# Minibinder variants against a Paracoccaceae serine/threonine protein phosphatase

The target is a serine/threonine protein phosphatase from Paracoccaceae, or possibly one domain of it.

Target sequence: MAIYAIGDIHGHLALLQDAHERIRADGGEDARIVHVGDLIDRGPDSRGVIACLMDGQAQGRNWIVLKGNHDRQLPNFLRDPGWIDPCAADQRNWIARDSGAEATLASYGVTAARARPLSAVHAEALEAIPASHARWLDGLPAWHLTPQALFVHAGIRPGIDLLAQAQDDLLWIRKPFHQDRRDHGVLVVHGHTPVRRATHFGNRVAIDTGAAMGGPLTVALFEEGGAAWLIGKGGRTALAHSTTA

Starting binder sequence: DVAREIERVREELARAAKDSDRLSERELKAQARRFLRNFRRILRERRRARRRGSSSSRQRRQFDQVLEEIAQFYAEIEREIRKRRDRDRRRR

Computed backbone of the complex, before any changes:
Amino acid sequence: MAIYAIGDIHGHLALLQDAHERIRADGGEDARIVHVGDLIDRGPDSRGVIACLMDGQAQGRNWIVLKGNHDRQLPNFLRDPGWIDPCAADQRNWIARDSGAEATLASYGVTAARARPLSAVHAEALEAIPASHARWLDGLPAWHLTPQALFVHAGIRPGIDLLAQAQDDLLWIRKPFHQDRRDHGVLVVHGHTPVRRATHFGNRVAIDTGAAMGGPLTVALFEEGGAAWLIGKGGRTALAHSTTA
Amino acid sequence: DVAREIERVREELARAAKDSDRLSERELKAQARRFLRNFRRILRERRRARRRGSSSSRQRRQFDQVLEEIAQFYAEIEREIRKRRDRDRRRR
Repeated sequence: MAIYAIGDIHGHLALLQDAHERIRADGGEDARIVHVGDLIDRGPDSRGVIACLMDGQAQGRNWIVLKGNHDRQLPNFLRDPGWIDPCAADQRNWIARDSGAEATLASYGVTAARARPLSAVHAEALEAIPASHARWLDGLPAWHLTPQALFVHAGIRPGIDLLAQAQDDLLWIRKPFHQDRRDHGVLVVHGHTPVRRATHFGNRVAIDTGAAMGGPLTVALFEEGGAAWLIGKGGRTALAHSTTA
Repeated sequence: DVAREIERVREELARAAKDSDRLSERELKAQARRFLRNFRRILRERRRARRRGSSSSRQRRQFDQVLEEIAQFYAEIEREIRKRRDRDRRRR
């Protein structure tokens, strides 16, 4: 079964809808799609992205949605507004970090979050954000394994069995994964670290093309036979290849 | 005899899935490692058959089916291990 993958969305509902239309035009209504995570933060409509994906799954679409590092921030914030992600280098809570939380909260009608007391923002968020949205984000899987590839938000720690992978690595890893050129036993398709263009590095494929920063939202296709394509409005084009990390 | 090997792995999967609730976390991890090795081996055999041009449509479907079944079983093991660890934390 062929599988499509969509890169980091970051609250860009219009780009997500366009990506779904490109997939429908290429592979039909029942196409199998993996969304590699980072659904929220930065973009104007994180609420809309969540609702769109939840509605599609509820309608029986073949949509897999993975958890990205941004996606675990919202449910943890609702449980404990002072929660600090152990992987966050700046050691600041979700709102205090310059990572796009204010845009996510604003999409739910909780405005000016960085300018107001944390306790007030938290109380408003608890009322404005549906519990179903928080539960859905919290329950997202960290990876999806197929014959074509392992799909994951950030990557894997090389040399460690998939079941031994720490969730922190699956959501946050960068250089230790990128710089290791070993055959992992399966191709790894991932987002999290922006690249100028979607690129096949031999043992991994990077598909985060910087939608949060004005770049495009990448759609890639992985056929049963191992062929990989980019899916644009004009059709399929070849995926770029590189031998450098 | 590739078809025979595929059926052997599928039979092993069915047994493992049936017994998984009774296994320790260590045993579940050992099962997962065993089946991941099978997954990688079957992937290599499928690639070799495609390069040689020697696989029929039926054989290709057999490869894909068993690979999907292994992947599903692996995901189920991960969920079970996570559920056990969550229960253990709540009891402390």

All structures and binding outcomes described here are computed predictions, not measurements.

## Around target P147 and G185

The first variant combines L43Q in binder helix 2 with L67K in helix 3. In the starting design, L43 grazes target P147 and G185, and L67 packs against P147. The pair is expected to hurt greatly and is dropped. The model finds no reliable bound arrangement, so new contacts cannot be assigned. Both mutations put a polar group where a leucine lies beside the nonpolar proline ring, which may weaken the packing there.

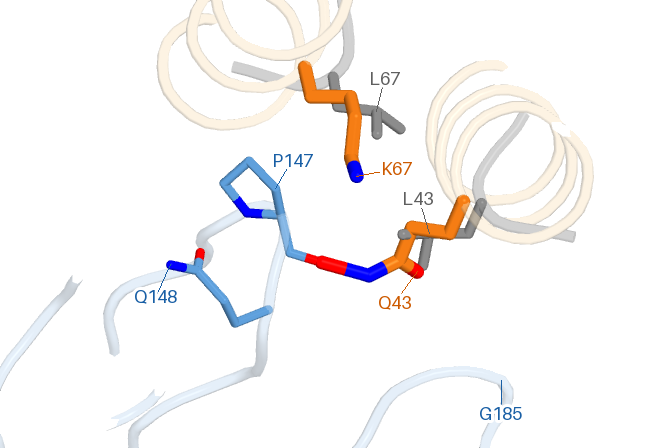
L43Q and L67K are shown near target P147, Q148 and G185, with old side chains in gray, new ones in orange and target residues in blue. Each close-up shows one of several predicted models, with close polar atoms joined by dashes; the description keeps to bonds found in a majority of the models.

Again from the starting design, R40T replaces an arginine resting on target G185, and L67V shortens the leucine on P147. This variant is predicted to bind far more weakly, and its placement on the target is uncertain. Threonine and valine are short and branch close to the backbone, so they may fall short of the target and also suit a helix less well.

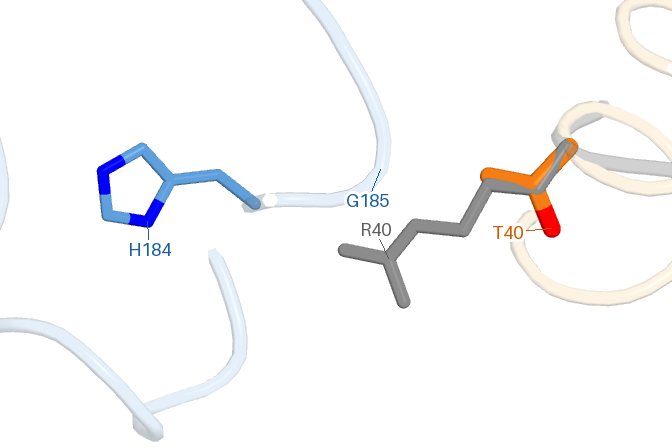
R40T is shown with target H184 and G185, with the variant laid onto the earlier design's pose.

## Near target E224 and L145

L36M changes a helix 2 leucine with no persistent target contact, while D64R changes a helix 3 aspartate lying close to the like-charged target E224. By the score, the variant is far superior to the starting design, and both mutations are carried forward. M36 lightly touches target L145, R64 packs against E224 and forms a salt bridge with it, and binder R46 gains a hydrogen bond to the backbone of target P147. Relief of the repulsion between two acidic groups is a plausible cause, although the methionine may contribute too.

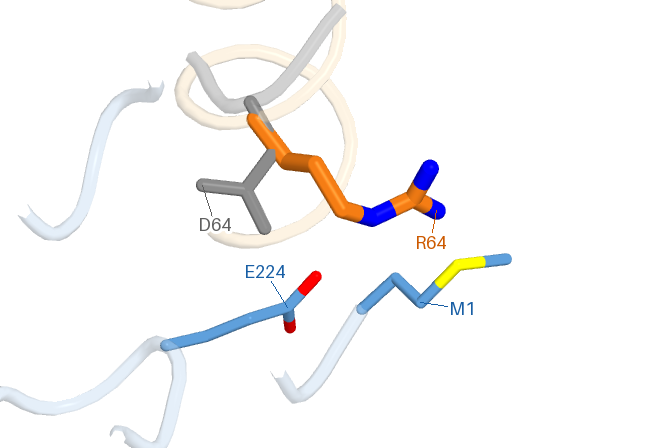
D64R is shown with target M1 and E224.

The next variant pairs M36V, at the light contact with target L145, with L67F, at the contact with P147. It is far inferior by the score to the best design so far and yields no dependable complex. Phenylalanine is nonpolar like leucine, but its rigid ring may fit poorly against the proline, and valine may be too short to reach L145. Each replacement of L67 has come with a second mutation, so a need for leucine is suggested but not established.

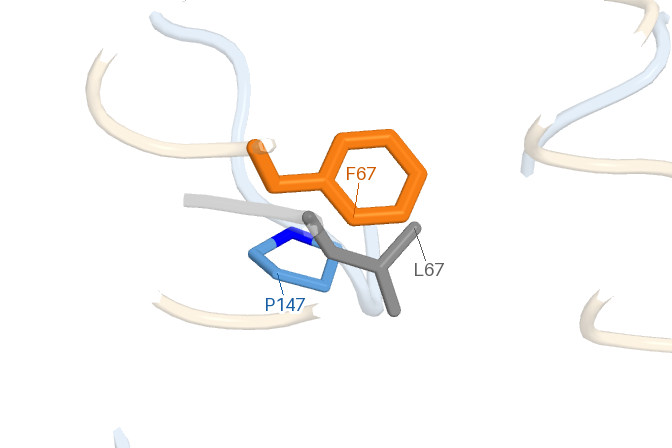
L67F is shown beside target P147.

## The target surface formed by W143, L145 and residues 161 to 163

R50K alters a binder arginine that packs on target G225 and hydrogen bonds to the backbone of E224 and G225. Its partner, Y74R, replaces a tyrosine that lies against target W143, L162 and L163 and hydrogen bonds to the L163 backbone. Much weaker binding is predicted, with no trustworthy pose. A likely explanation is that arginine brings a charge into a hydrophobic patch. Lysine at position 50 keeps the positive charge but has fewer hydrogen bond donors, which could add to the loss.

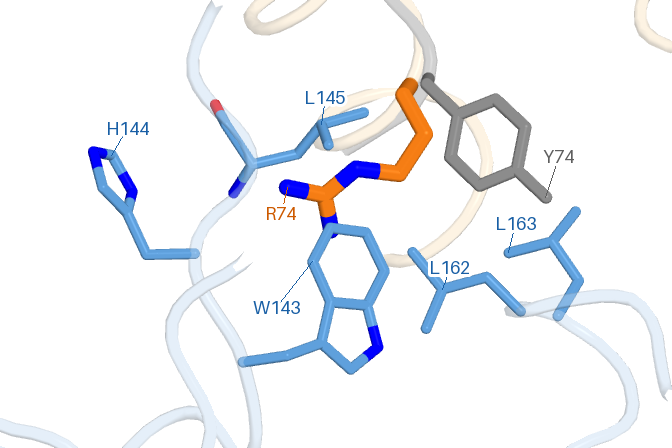
Y74R is shown with target W143, H144, L145, L162 and L163, with the variant laid onto the earlier design's pose.

M36A and A71G trim two binder side chains facing target L145, which M36 brushes and A71 packs against. Together they are expected to hurt severely. The model cannot place this binder with confidence. Both mutations remove nonpolar surface from around the same target leucine, and glycine may also destabilize helix 3.

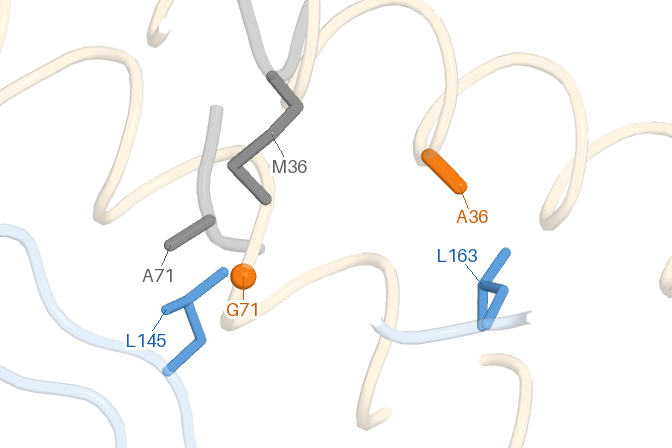
A71G and M36A are shown with target L145 and L163.

Another variant combines R33Y, at an arginine lying against target D161, with A71K, at the alanine on L145. It falls far below the best design so far by the score and again lacks a credible bound pose. A long, charged lysine probably fits badly where a methyl group meets a leucine. The tyrosine also removes a positive charge near D161, and the two effects cannot be separated.

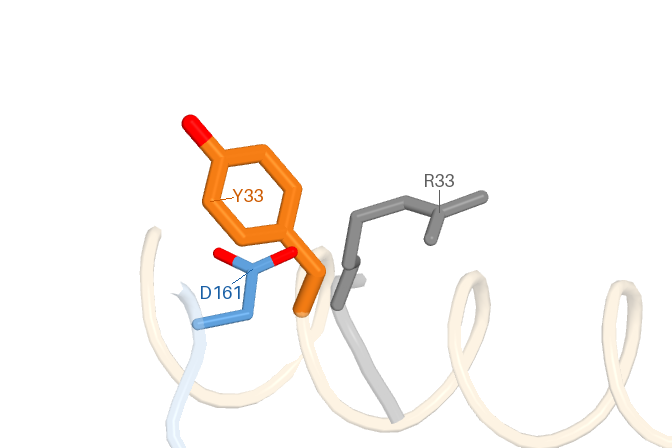
R33Y is shown with target D161, with the variant laid onto the earlier design's pose.

## The loops at target P147, G185 and E224

L43Y and I77F introduce aromatic rings in place of binder L43, which now packs on target P147, and I77, which only skims L163. The variant is predicted to bind much more weakly and is set aside. Y43 packs on target G185 and V186 and hydrogen bonds to the L187 backbone, while F77 packs on L163. Binder M36 gains contact with target L162, F39 with V186, and R47 forms a salt bridge with D183. These additions do not explain the outcome. One possible cost is that both position 43 and binder F39 leave P147, suggesting that the new contacts do not make up for packing on the proline.

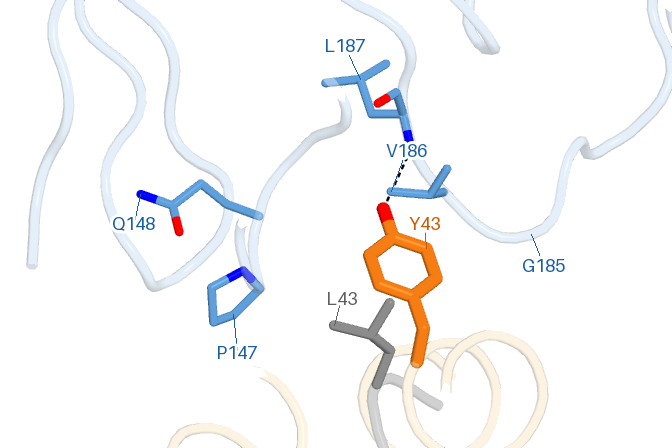
L43Y is shown with target P147, Q148, G185, V186 and L187.

R46I replaces the binder arginine that hydrogen bonds to the backbone of target P147 and E224, and A75Y enlarges an alanine packed on W143. This combination is inferior by the score. I46 makes no lasting target contact, Y75 only grazes W143, and binder F39 again loses its packing on P147. The tyrosine may be too bulky to settle where alanine fits, but the contacts do not show which mutation is responsible.

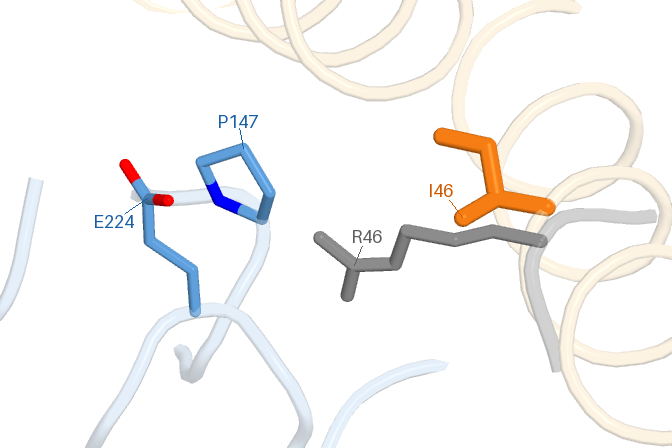
R46I is shown with target P147 and E224.

R33H changes the arginine against target D161. It comes with E68D, which shortens a binder glutamate that packs on P147 and sits near the like-charged E224. The pair is expected to hurt and is not kept. H33 still packs on D161, D68 still packs on P147, and binder Y74 gains a hydrogen bond to D161. These contacts offer no clear reason for the decline, though aspartate generally favors a helix less than glutamate does.

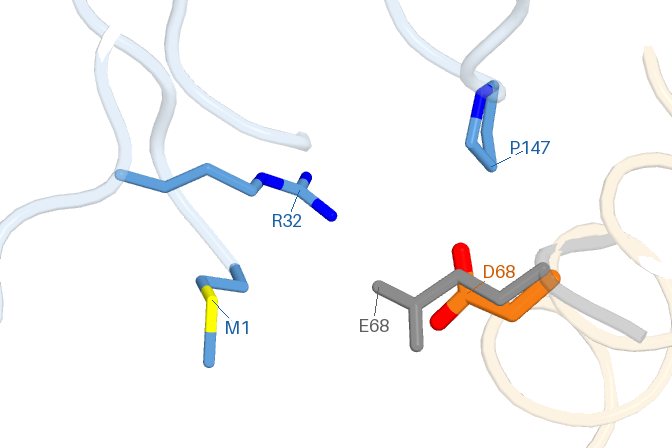
E68D is shown with target M1, R32 and P147.

## Helix 3 at target E224 and W143

R64G removes the binder arginine that packs on target E224 and forms a salt bridge with it. Alongside it, E78V replaces a glutamate lying against target W143 and L163. The variant is predicted to bind more tightly and becomes the best design so far, with M36 retained. G64 just touches P147, V78 packs on W143, and binder K29 gains contact with L163. Binder R33 and Y74 lose their packing on D161 and L163, respectively, and R40 loses a hydrogen bond to the target H184 backbone. A nonpolar valine probably suits the tryptophan surface better than a charged glutamate, although neither mutation is tested alone.

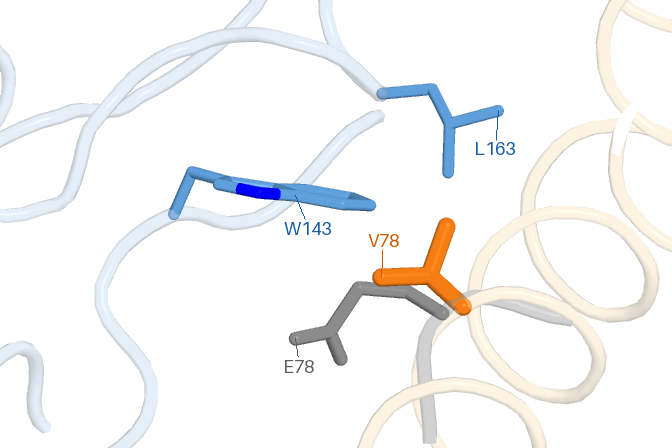
E78V is shown with target W143 and L163.

On this new background, G64R restores arginine where glycine grazes target P147, and E69R reverses the charge of a binder residue with no stable target contact. Predicted binding is essentially unchanged, so G64 and E69 stay. R64 regains its packing and salt bridge with E224, while R69 makes no steady contact. Binder E68 loses its salt bridge with target R32 and lies near E224 again. One salt bridge may simply be traded for another. Since glycine and arginine perform similarly here, the absence of an acid at position 64 may matter more than a positive charge.

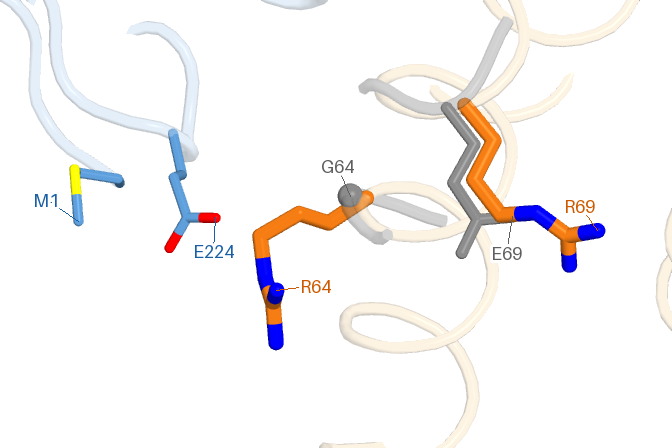
G64R and E69R are shown with target M1 and E224.

## Helix 1 and the helix 2 contacts

E5F changes a helix 1 residue with no regular target contact, and R46Y replaces the arginine bonded to the backbone of target P147 and E224. The score is about level with the best design so far, and neither mutation is adopted. F5 makes no steady contact, Y46 only brushes E224, and binder R40 loses its packing on G185. The R46 hydrogen bonds therefore appear dispensable in this design, which cautions against blaming their loss for the result of R46I with A75Y.

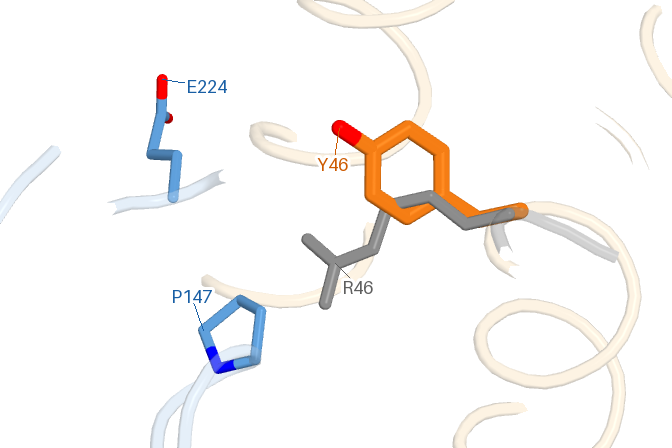
R46Y is shown with target P147 and E224.

A16G in helix 1 and E25I in helix 2 alter two binder residues that have no sustained contact with the target. They are expected neither to help nor to hurt, and the best design so far stands. The new residues also stay out of the interface, which probably explains the lack of effect.

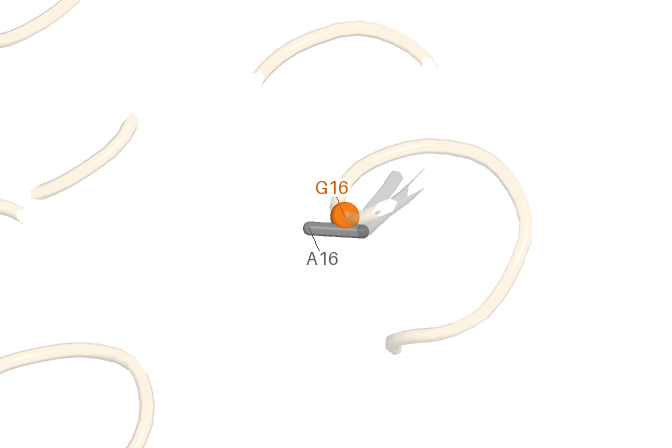
A16G is shown, with no target residue close enough to be drawn.

R46Y, at the arginine bonded to the target P147 and E224 backbone, is also paired with R26E, at a helix 2 position without a steady target contact. This variant is predicted to bind about as tightly as the best design so far and is not carried forward. E26 remains out of contact, Y46 lightly touches target E224 and G225, and binder R40 again leaves G185. The result supports the inference that position 46 does not require arginine.

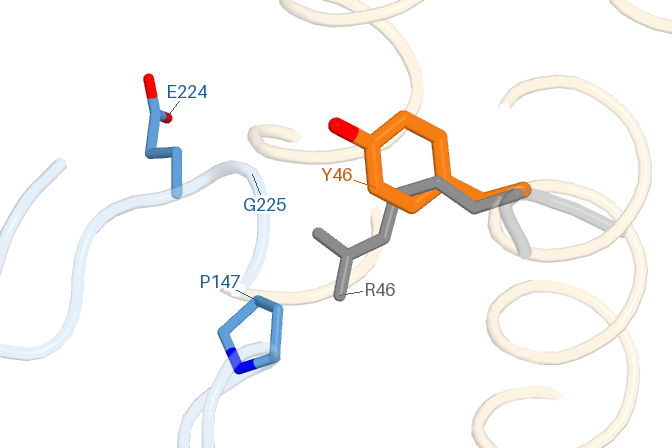
R46Y is shown with target P147, E224 and G225.

## The patch around target L163

R33L replaces a binder arginine that now forms a salt bridge with target D161. Y74V replaces the tyrosine that packs on W143 and L162 and hydrogen bonds to the L163 backbone. By the score the variant is neither superior nor inferior, so R33 and Y74 are kept. L33 and V74 both pack on L163, binder M36 packs on L145 and L163, and R47 hydrogen bonds to the target G185 backbone. Binder K29 loses contact with L163, R40 with G185, and R50 loses its hydrogen bond to G225. New hydrophobic packing plausibly offsets the lost contacts. Taken with the variant containing Y74R, this suggests that position 74 can accept a smaller nonpolar residue more readily than a charged one.

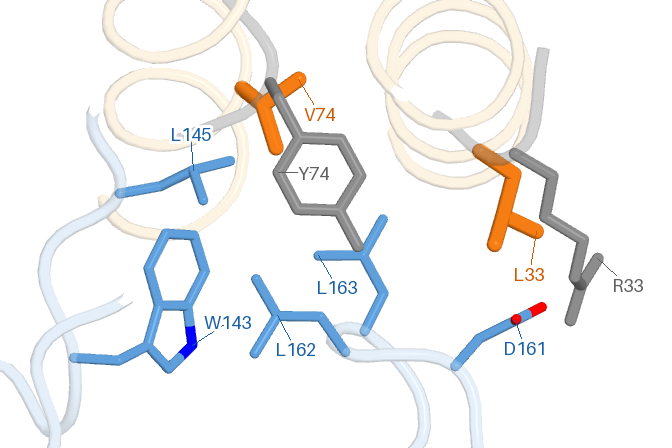
Y74V and R33L are shown with target W143, L145, D161, L162 and L163.

## What the predictions favor at this interface

The best design overall carries L36M, D64G and E78V relative to the start. It is predicted to bind far more tightly than the starting design, and its interface is modelled with confidence.

Final binder sequence: DVAREIERVREELARAAKDSDRLSERELKAQARRFMRNFRRILRERRRARRRGSSSSRQRRQFGQVLEEIAQFYAEIVREIRKRRDRDRRRR

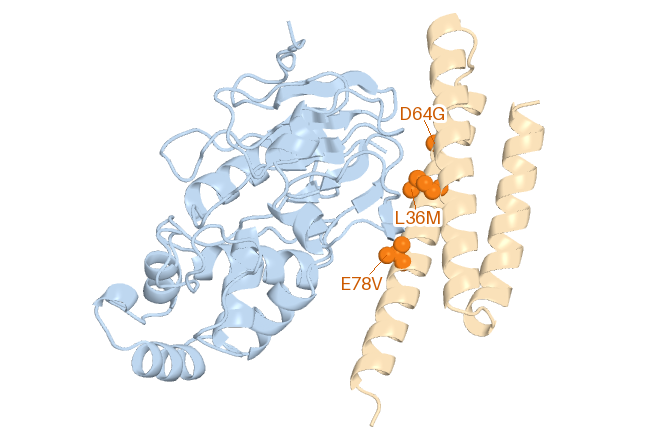
The final complex is shown with the target in pale blue, the binder in pale orange and the side chains that differ from the start as orange spheres.

The predictions favor a hydrophobic center supplied by binder helices 2 and 3. F39, L43 and L67 pack on target P147, F39 and A71 on L145, and Y74, A75 and V78 on W143. The favored pattern has leucine at 43 and 67, alanine at 71 and 75, a long nonpolar side chain at 36, and uncharged residues with nonpolar surface at 74 and 78. Because every variant changes two residues, these preferences are inferred from pairs.

Around that center, binder R33 forms a salt bridge with target D161, E68 forms one with target R32, and R46 and R50 hydrogen bond to the backbone of the E224 loop, while R40 rests on G185. Some of these contacts appear exchangeable, since tyrosine is tolerated at 46, as is leucine at 33 together with valine at 74. Position 64 accepts glycine or arginine.

The predictions argue against an acid at position 64 beside target E224, against positive charges at 67, 71 or 74, and against trimming or enlarging the side chains that fit around target L145 and P147. Additional contacts elsewhere do not appear to compensate when packing on P147 is lost.